Fitting a nanobody to a Polymorphobacter monooxygenase

How can a binder cover a patch of greasy side chains without stranding the charged groups beside them? This site on the antibiotic biosynthesis monooxygenase from Polymorphobacter poses that problem, with helices and strands that bring methionines and phenylalanines together near glutamate and lysine.

Target sequence: MIIIIARAEVDPEALEIVEAAMAKMMRATWEEPGCISYSMAVEDRERGIISVVERWEDEAAIKRHFAMPHMAIFNAAVAGHGRSMDAKMYDAANERALPA

Starting nanobody: QVQLVESGGGLVQPRGSLRLSCAASGFVFGFSDVSWYRQAPGKEREMVSTIDLIGDETNYSDSVKGRFTISRDNAKNTVYLHMNSLKPEDTAVYYCNAVLMFISPWGQGTQVTVSS

Co-folded model of the target and the binder:
């Protein structure tokens, strides 16, 4: 399993546009083979901070995701509104329940 | 943090060759479409070549087609522009650009000068 954790900063004035694009992106991505979970949410509206957490079956699923038409639509919709991004990918195994 | 760093520019004679490199940190090129652009003094930045994320599809501007080749080495997280048969009109600052979610980072550029 692959986990992606990302954080992006966008222009706060563009958040309405960015949120609409994020919602469409998430709905399309949830239907992709190999997508376990995919979440983008506004963490801080005043600063324009977006939190992203993704879980994928393998790296091949991620490569297909970046080639999907909804990725291109998302990139076009948010073009010019992004300020910065940090993203890290982790190999994850041995999923366990939280202690009671 | 996502960063791109170009290198490999310099002064070269007409009909000479250079190889430019664009090294990425903070992300893996295997997930991005990557383009080379160039900007001569007083002119707009123009697309030179692109390489597609999937299938390694490449495109070239008419002015460089047949002379330049874009390639990538995912193991080194680097994209290359192989420039052959260089002409004085190829003199410019060359930039690489990647398209990611939310941002489209640029490098600081590398100067290519073809003597006349």
């Amino acid at each position: 399993m692959i986990i992606i954790i990302a954080r992006a900063e966008v222009d706060p004035e563009a958040l309405e546009i960015v949120e609409a694009a994020m919602a469409k992106m998430m709905r399309a991505t949830w239907e992709e083979p190999g997508c376990i979970s995919y979440s983008m949410a506004v963490e801080d509206r005043e600063r324009g901070i977006i939190s992203v957490v993704e879980r994928w079956e393998d790296e091949a699923a991620i490569k297909r995701h970046f080639a999907m038409p909804h990725m291109a639509i998302f990139n076009a919709a948010v073009a010019g509104h992004g300020r910065s991004m940090d993203a890290k990918m982790y190999d994850a195994a041995n999923e366990r329940a939280l202690p009671a | 943090q996502v960063q791109l760093v170009e290198s490999g520019g310099g002064l070269v004679q007409p009909r000479g060759s250079l190889r430019l490199s664009c090294a990425a940190s903070g992300f893996v090129f295997g997930f991005s479409d990557v383009s080379w652009y160039r900007q001569a003094p007083g002119k707009e930045r123009e697309m030179v070549s692109t390489i597609d994320l999937i299938g390694d599809e490449t495109n070239y501007s008419d002015s460089v087609k047949g002379r330049f080749t874009i390639s990538r080495d995912n193991a080194k997280n680097t994209v290359y522009l192989h420039m052959n048969s260089l002409k004085p009109e190829d003199t410019a600052v060359y930039y690489c650009n990647a398209v990611l979610m939310f941002i489209s980072p640029w490098g600081q550029g590398t100067q290519v000068t073809v003597s006349s």

All structures and outcomes here are computed, and nothing has been measured. Residues are numbered sequentially along each chain, without an antibody scheme. Target residues are identified as such, and all others belong to the nanobody, whose binding loops are CDR1, CDR2 and CDR3. Each mutant is made from and compared with the incumbent, the best design so far, and its mutations are kept only if it takes that place.

What happens with F31V in CDR1 and I103Y in CDR3? F31 lies against target I62, K63, F66 and M89, and I103 against target G82, S84 and M85. The mutant comes out behind in the prediction. It cannot be placed reliably on the target, so contacts offer no explanation.

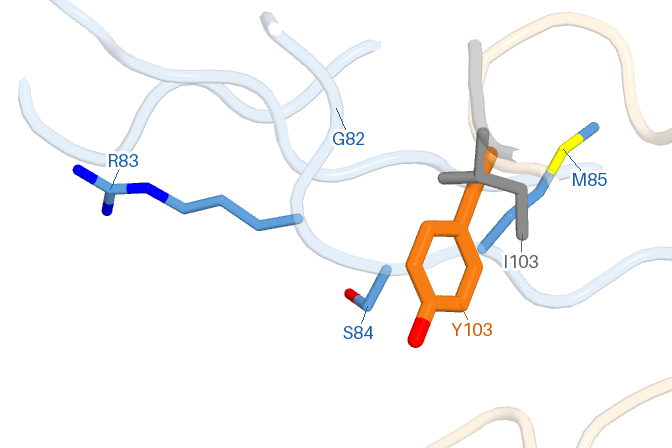
I103Y beside target G82, R83, S84 and M85, with the old side chain gray, the new one orange and target residues blue. In every panel, a dashed line is a polar contact in that particular model; the discussion ignores those that don't recur across predictions.

How do I54Y in CDR2 and M101P in CDR3 fare? I54 touches target A67, while M101 meets target M40, M71, F74 and M85. The pair is predicted to improve binding and gives a new incumbent. Y54 spans target K63 and A67, and P101 rests on target F66 and M71. Tyrosine may cover more helix while proline stiffens the loop, but their contributions cannot be separated.

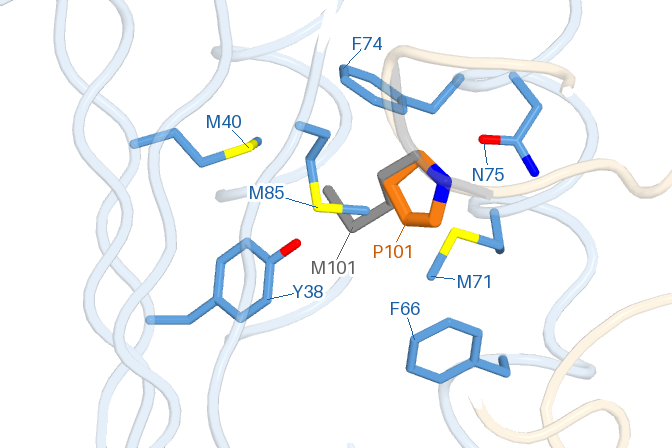
M101P among target M40, F66, M71, F74 and M85.

What about G30L in CDR1 with I103F? G30 grazes target K63, and I103 now lies on target S84 and M85. The mutations are predicted to be harmless but no help, so the incumbent stays. L30 settles against target K63 and F103 adds target R83, while F102 loses target V10. Gains and losses may cancel.

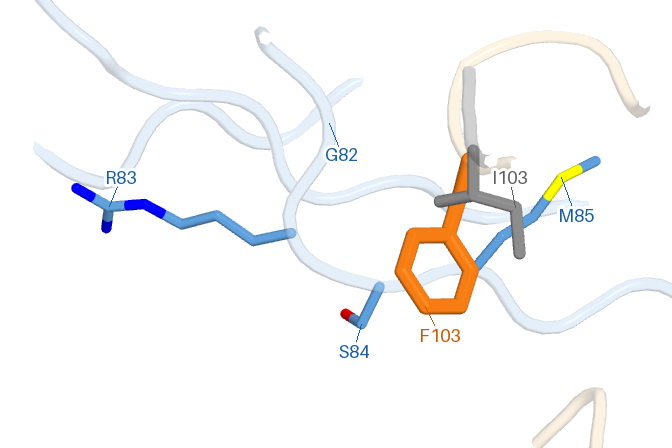
I103F next to target R83, S84 and M85.

Where do F31Q and the CDR3 mutation L100F lead? F31 touches target E59, I62, K63, F66 and M89, and L100 leans on target M85. This mutant is inferior by the score. Q31 keeps only target F66, and F100 just brushes target N75 and M85, suggesting poorer nonpolar packing in both loops.

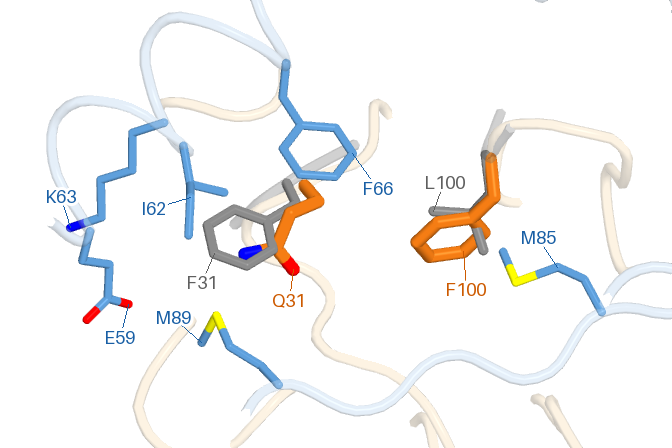
F31Q and L100F with target E59, I62, K63, F66, M85 and M89.

What comes of F29V in CDR1 with P101M? F29 has no lasting target contact, whereas P101 touches target F66 and M71. Together they are predicted to impair binding. V29 stays clear of the target, M101 meets target M71 and F74, and F31 loses target I62. A more flexible CDR3 or a shifted CDR1 could be responsible.

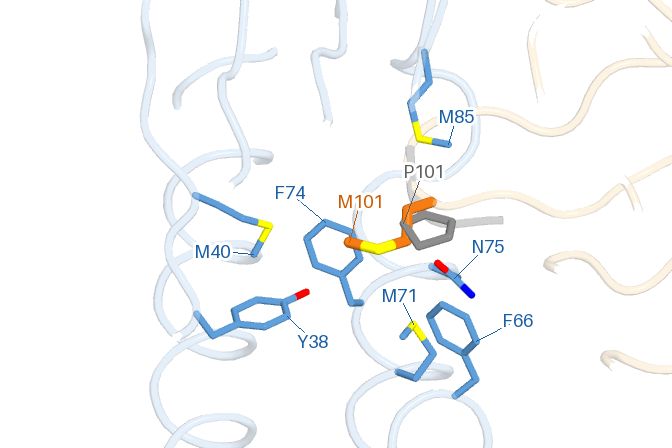
P101M near target F66, M71 and F74.

How does the site receive G30Q and P101R? G30 skims target K63, and P101 sits on target F66 and M71. The prediction puts the mutant behind. Q30 finds no steady partner. R101 hydrogen bonds to target Y38, forms a salt bridge with target E54 and touches target M71, F74 and M85, while the binder's Y54 loses target A67. The polar bonds may not repay the cost of stripping water from arginine.

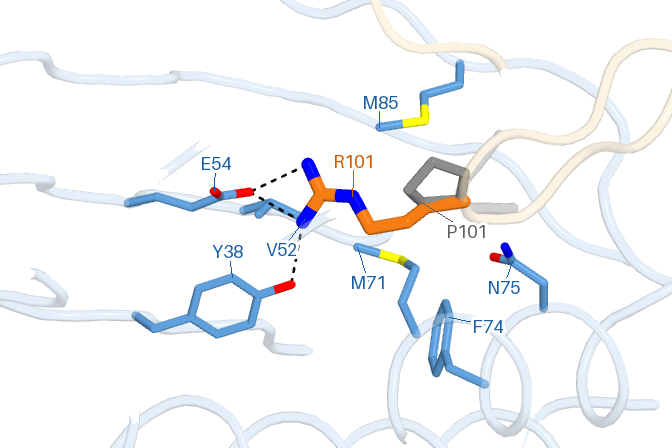
P101R with target Y38, E54, M71, F74 and M85.

And Y54V with P101E? Y54 covers target K63 and A67, and P101 contacts target F66 and M71. This combination is predicted to be harmful. V54 retains only target K63. E101 touches target F66, M71 and M85, and both it and L100 gain backbone hydrogen bonds to target N75, but its charge lies near target E54. Repulsion is a plausible cost, as is L53 leaving target A67 and V99 leaving target N75.

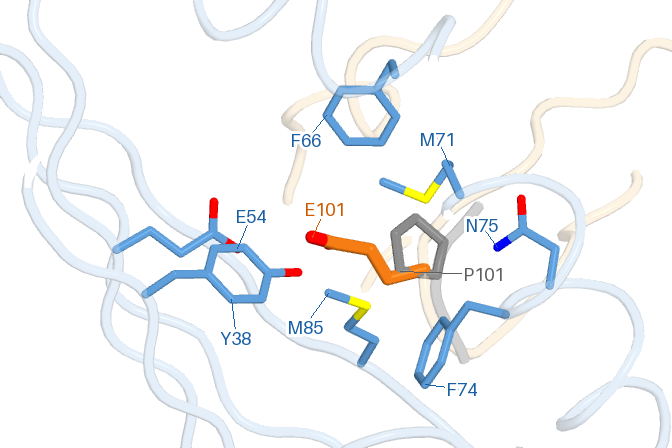
P101E near target E54, F66, M71, N75 and M85.

What follows from L53Y in CDR2 and F102W in CDR3? L53 meets target F66 and A67, and F102 occupies a pocket formed by target A8, V10, M40, I50 and F74. The mutant comes out far behind in the prediction. Y53 keeps the same partners, and W102 additionally reaches target V18, M22 and M85, but V99 loses target N75. The larger ring may crowd the pocket, so extra contacts need not mean a better fit.

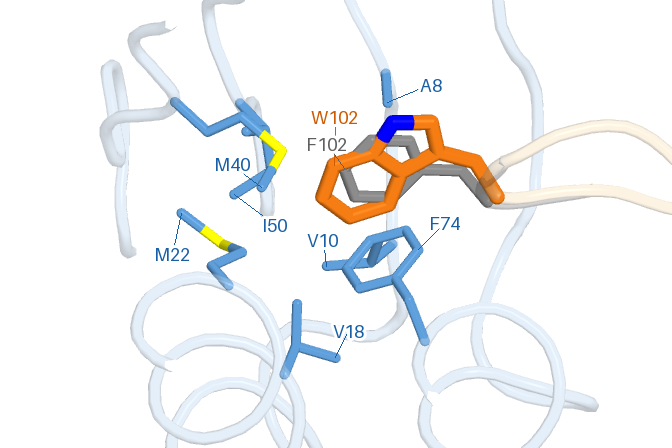
F102W amid target A8, V10, V18, M22, M40, I50 and F74.

What do G30W and I103W bring? G30 lightly touches target K63, and I103 lies along target S84 and M85. They are predicted to impair binding. W30 covers target E59 and K63, and W103 adds packing and a hydrogen bond to the backbone at target R83. However, F31 loses target E59 and F102 loses target V10, so the added bulk may unseat both phenylalanines.

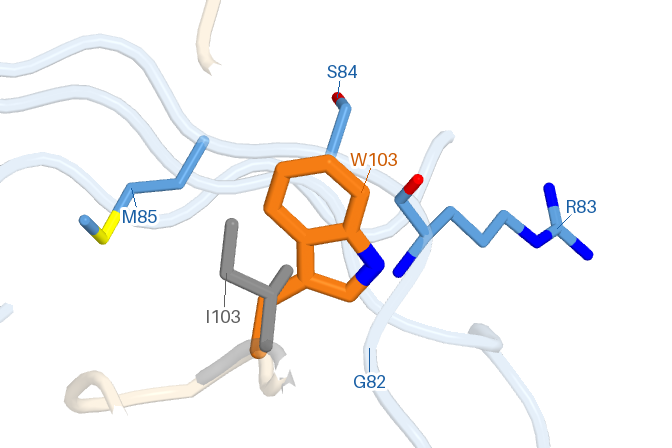
I103W alongside target R83, S84 and M85.

How do F31Y and P101A compare with the incumbent? F31 contacts target E59, I62, K63, F66 and M89, and P101 target F66 and M71. By the score, the mutant is inferior. Y31 keeps those partners and hydrogen bonds to target E59, while A101 touches only target F74. L100 gains a backbone hydrogen bond to target N75, and F102 reaches target M85. Losing proline may outweigh these gains, though the new hydroxyl could carry its own cost.

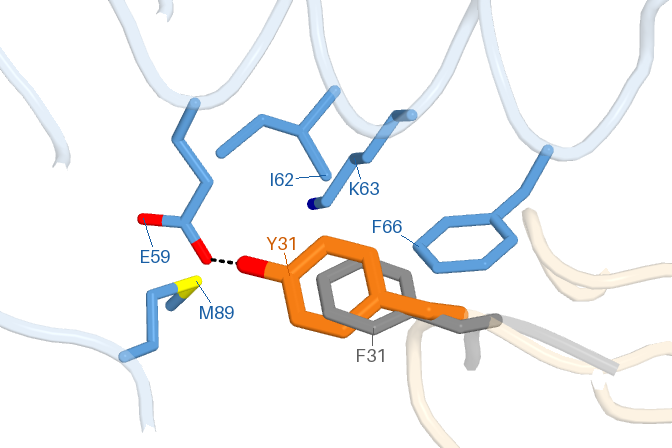
F31Y against target E59, I62, K63, F66 and M89.

What is the effect of S32V in CDR1 and D52N in CDR2? Neither original residue touches the target consistently. The mutant comes out ahead in the prediction and becomes the incumbent. V32 reaches target F66, while N52 remains without a partner. L53 trades target F66 for target K63, and Y54 loses target A67. The valine's nonpolar contact may help, as may removing a negative charge.

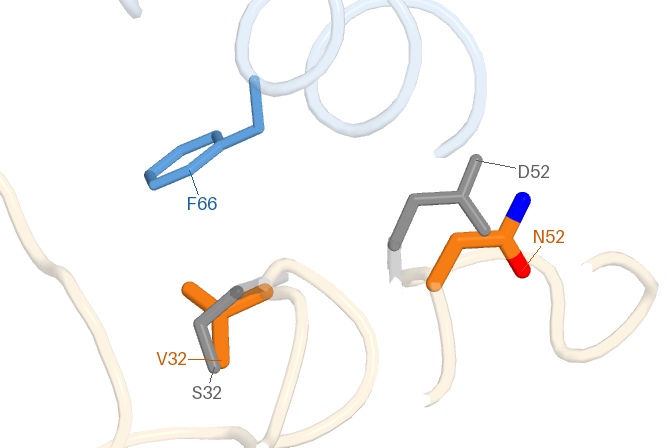
S32V and D52N with target F66.

What if V32Y is paired with L53W? V32 touches target F66, and L53 target K63 and A67. The pair is predicted to be very harmful. Both new rings keep the same target partners, so the contacts do not explain the drop, although crowding is possible.

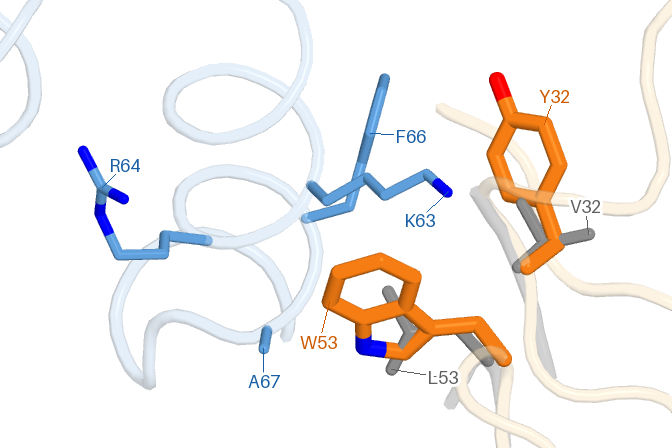
L53W and V32Y beside target K63, R64, F66 and A67.

How does F102W do alongside G26M in CDR1? G26 grazes target A87, and F102 sits among target A8, V10, M40, I50 and F74. The mutant is inferior by the score. M26 only skims target D86, A87 and K88, while W102 again adds target V18, M22 and M85. Both F102W mutants thus hint at an overfilled pocket, though neither tests it alone.

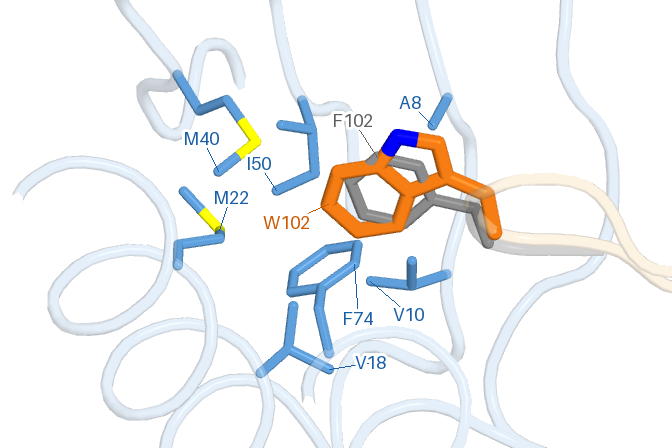
F102W surrounded by target A8, V10, V18, M22, M40, I50 and F74.

What do V28D and F29L do in CDR1? Neither V28 nor F29 has a steady target partner. The mutations are predicted to be helpful, and both pass into the incumbent. The new side chains also stay off the target, but G30 gains a backbone hydrogen bond to target K63 and L53 regains target F66. The effect is probably indirect, through loop shape.

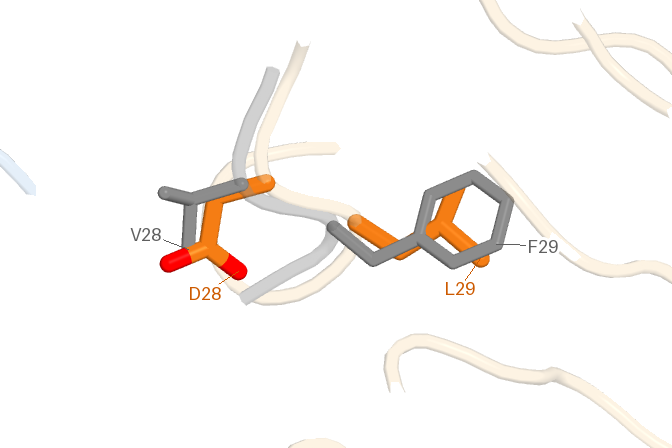
V28D and F29L, with no target residue close enough to draw.

How do L53K and Y54R turn out? L53 lies on target K63, F66 and A67, and Y54 on target K63 and A67. They are predicted to impair binding severely. K53 only brushes the leucine's partners, R54 has no stable contact, and G30 loses its hydrogen bond. New backbone bonding and packing between V2 and target M85 evidently do not compensate. Positive charges probably suit this helix poorly, given target K63 and R64.

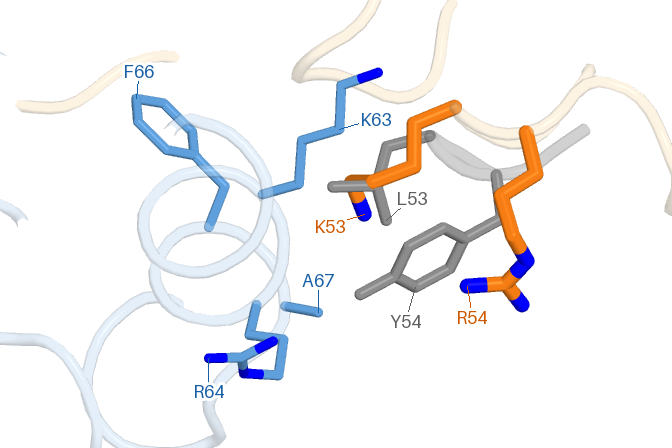
L53K and Y54R facing target K63, R64, F66 and A67.

What results from L100F with I103P? L100 rests on target M85, and I103 on target S84 and M85. The mutant is far inferior by the score. No dependable bound structure emerges, leaving the cause open. Proline restricts the backbone and removes its amide hydrogen, which could be awkward beside a target strand.

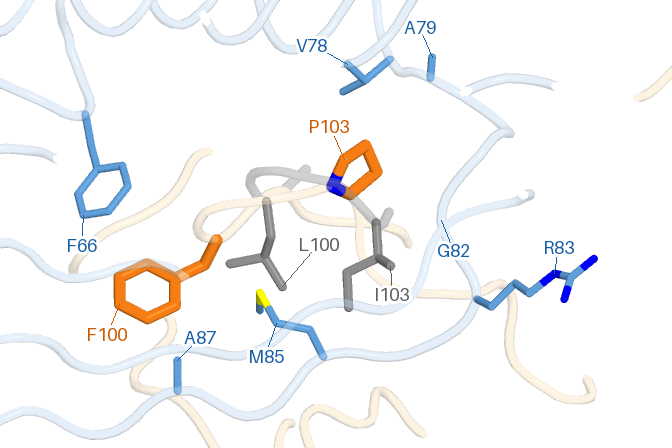
I103P and L100F with target F66, V78, G82, R83 and M85.

What about F31M with Y54E? F31 meets target E59, I62, K63, F66 and M89, and Y54 target K63 and A67. In the prediction, this mutant comes out behind. M31 loses target E59 and M89, the binder's E54 finds no lasting partner, and G30 loses its hydrogen bond. Flexible chains may cover this surface less well than rings.

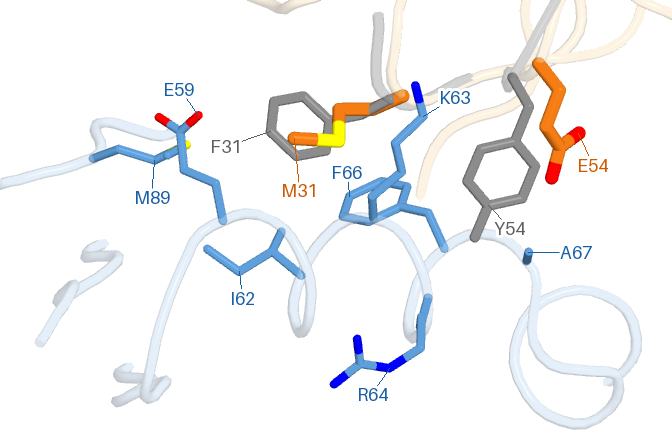
F31M and Y54E near target E59, I62, K63, F66, A67 and M89.

How does F31V fare with L53H? F31 spans target E59, I62, K63, F66 and M89, and L53 target K63, F66 and A67. The combination is predicted to be strongly harmful. Both new side chains pack against target F66 alone. H53 hydrogen bonds to the backbone of target K63, but G30 loses its own bond to that residue. Reduced nonpolar coverage is the likely cost.

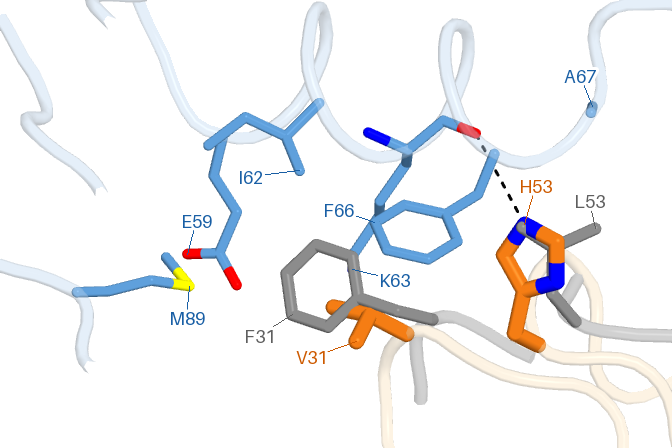
F31V and L53H among target I62, K63, F66, A67 and M89.

What happens when Y54I and P101M restore the starting residues? Y54 touches target K63 and A67, and P101 target F66 and M71. The prediction places the mutant far behind. I54 has no steady contact, M101 keeps the proline's partners and adds target F74, and V32 loses target F66. This supports tyrosine and proline as a pair, perhaps for coverage and rigidity, without showing which matters more.

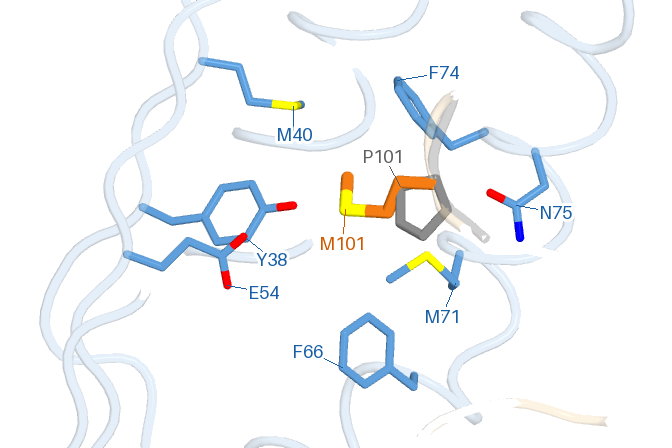
P101M beside target M40, F66, M71 and F74.

The best design overall carries V28D, F29L, S32V, D52N, I54Y and M101P. It comes out far ahead of the start in the prediction, and its interface is modelled with moderate confidence.

Final nanobody: QVQLVESGGGLVQPRGSLRLSCAASGFDLGFVDVSWYRQAPGKEREMVSTINLYGDETNYSDSVKGRFTISRDNAKNTVYLHMNSLKPEDTAVYYCNAVLPFISPWGQGTQVTVSS

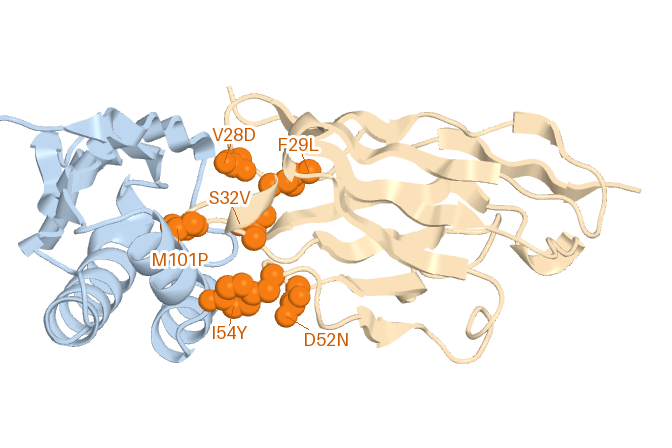
The whole final complex, with the target pale blue, the binder pale orange and side chains that differ from the start as orange spheres.

So what does this target want from a binder? The predictions favor nonpolar side chains of the right size, built around F102 in the pocket of target A8, V10, M40, I50 and F74, and F31 across target E59, I62, K63, F66 and M89. Compact V32, L53 and P101 gather around target F66, the ring of Y54 covers target K63 and A67, and the G30 backbone bonds to target K63. Aliphatic V99, L100 and I103 complete the interface along target N75, S84 and M85. Residues with no direct contact, such as D28 and L29, may help by shaping their loop.

Because the mutations come in pairs, preferences at single positions remain inferences. The predictions disfavor replacing F31 or P101, enlarging F102 to tryptophan, putting rings at 32, 53 or 100, introducing proline at 103, and placing charges at 53, 54 or 101. They favor preserving a snug hydrophobic fit over adding bulk or polar side chains for the sake of extra contacts.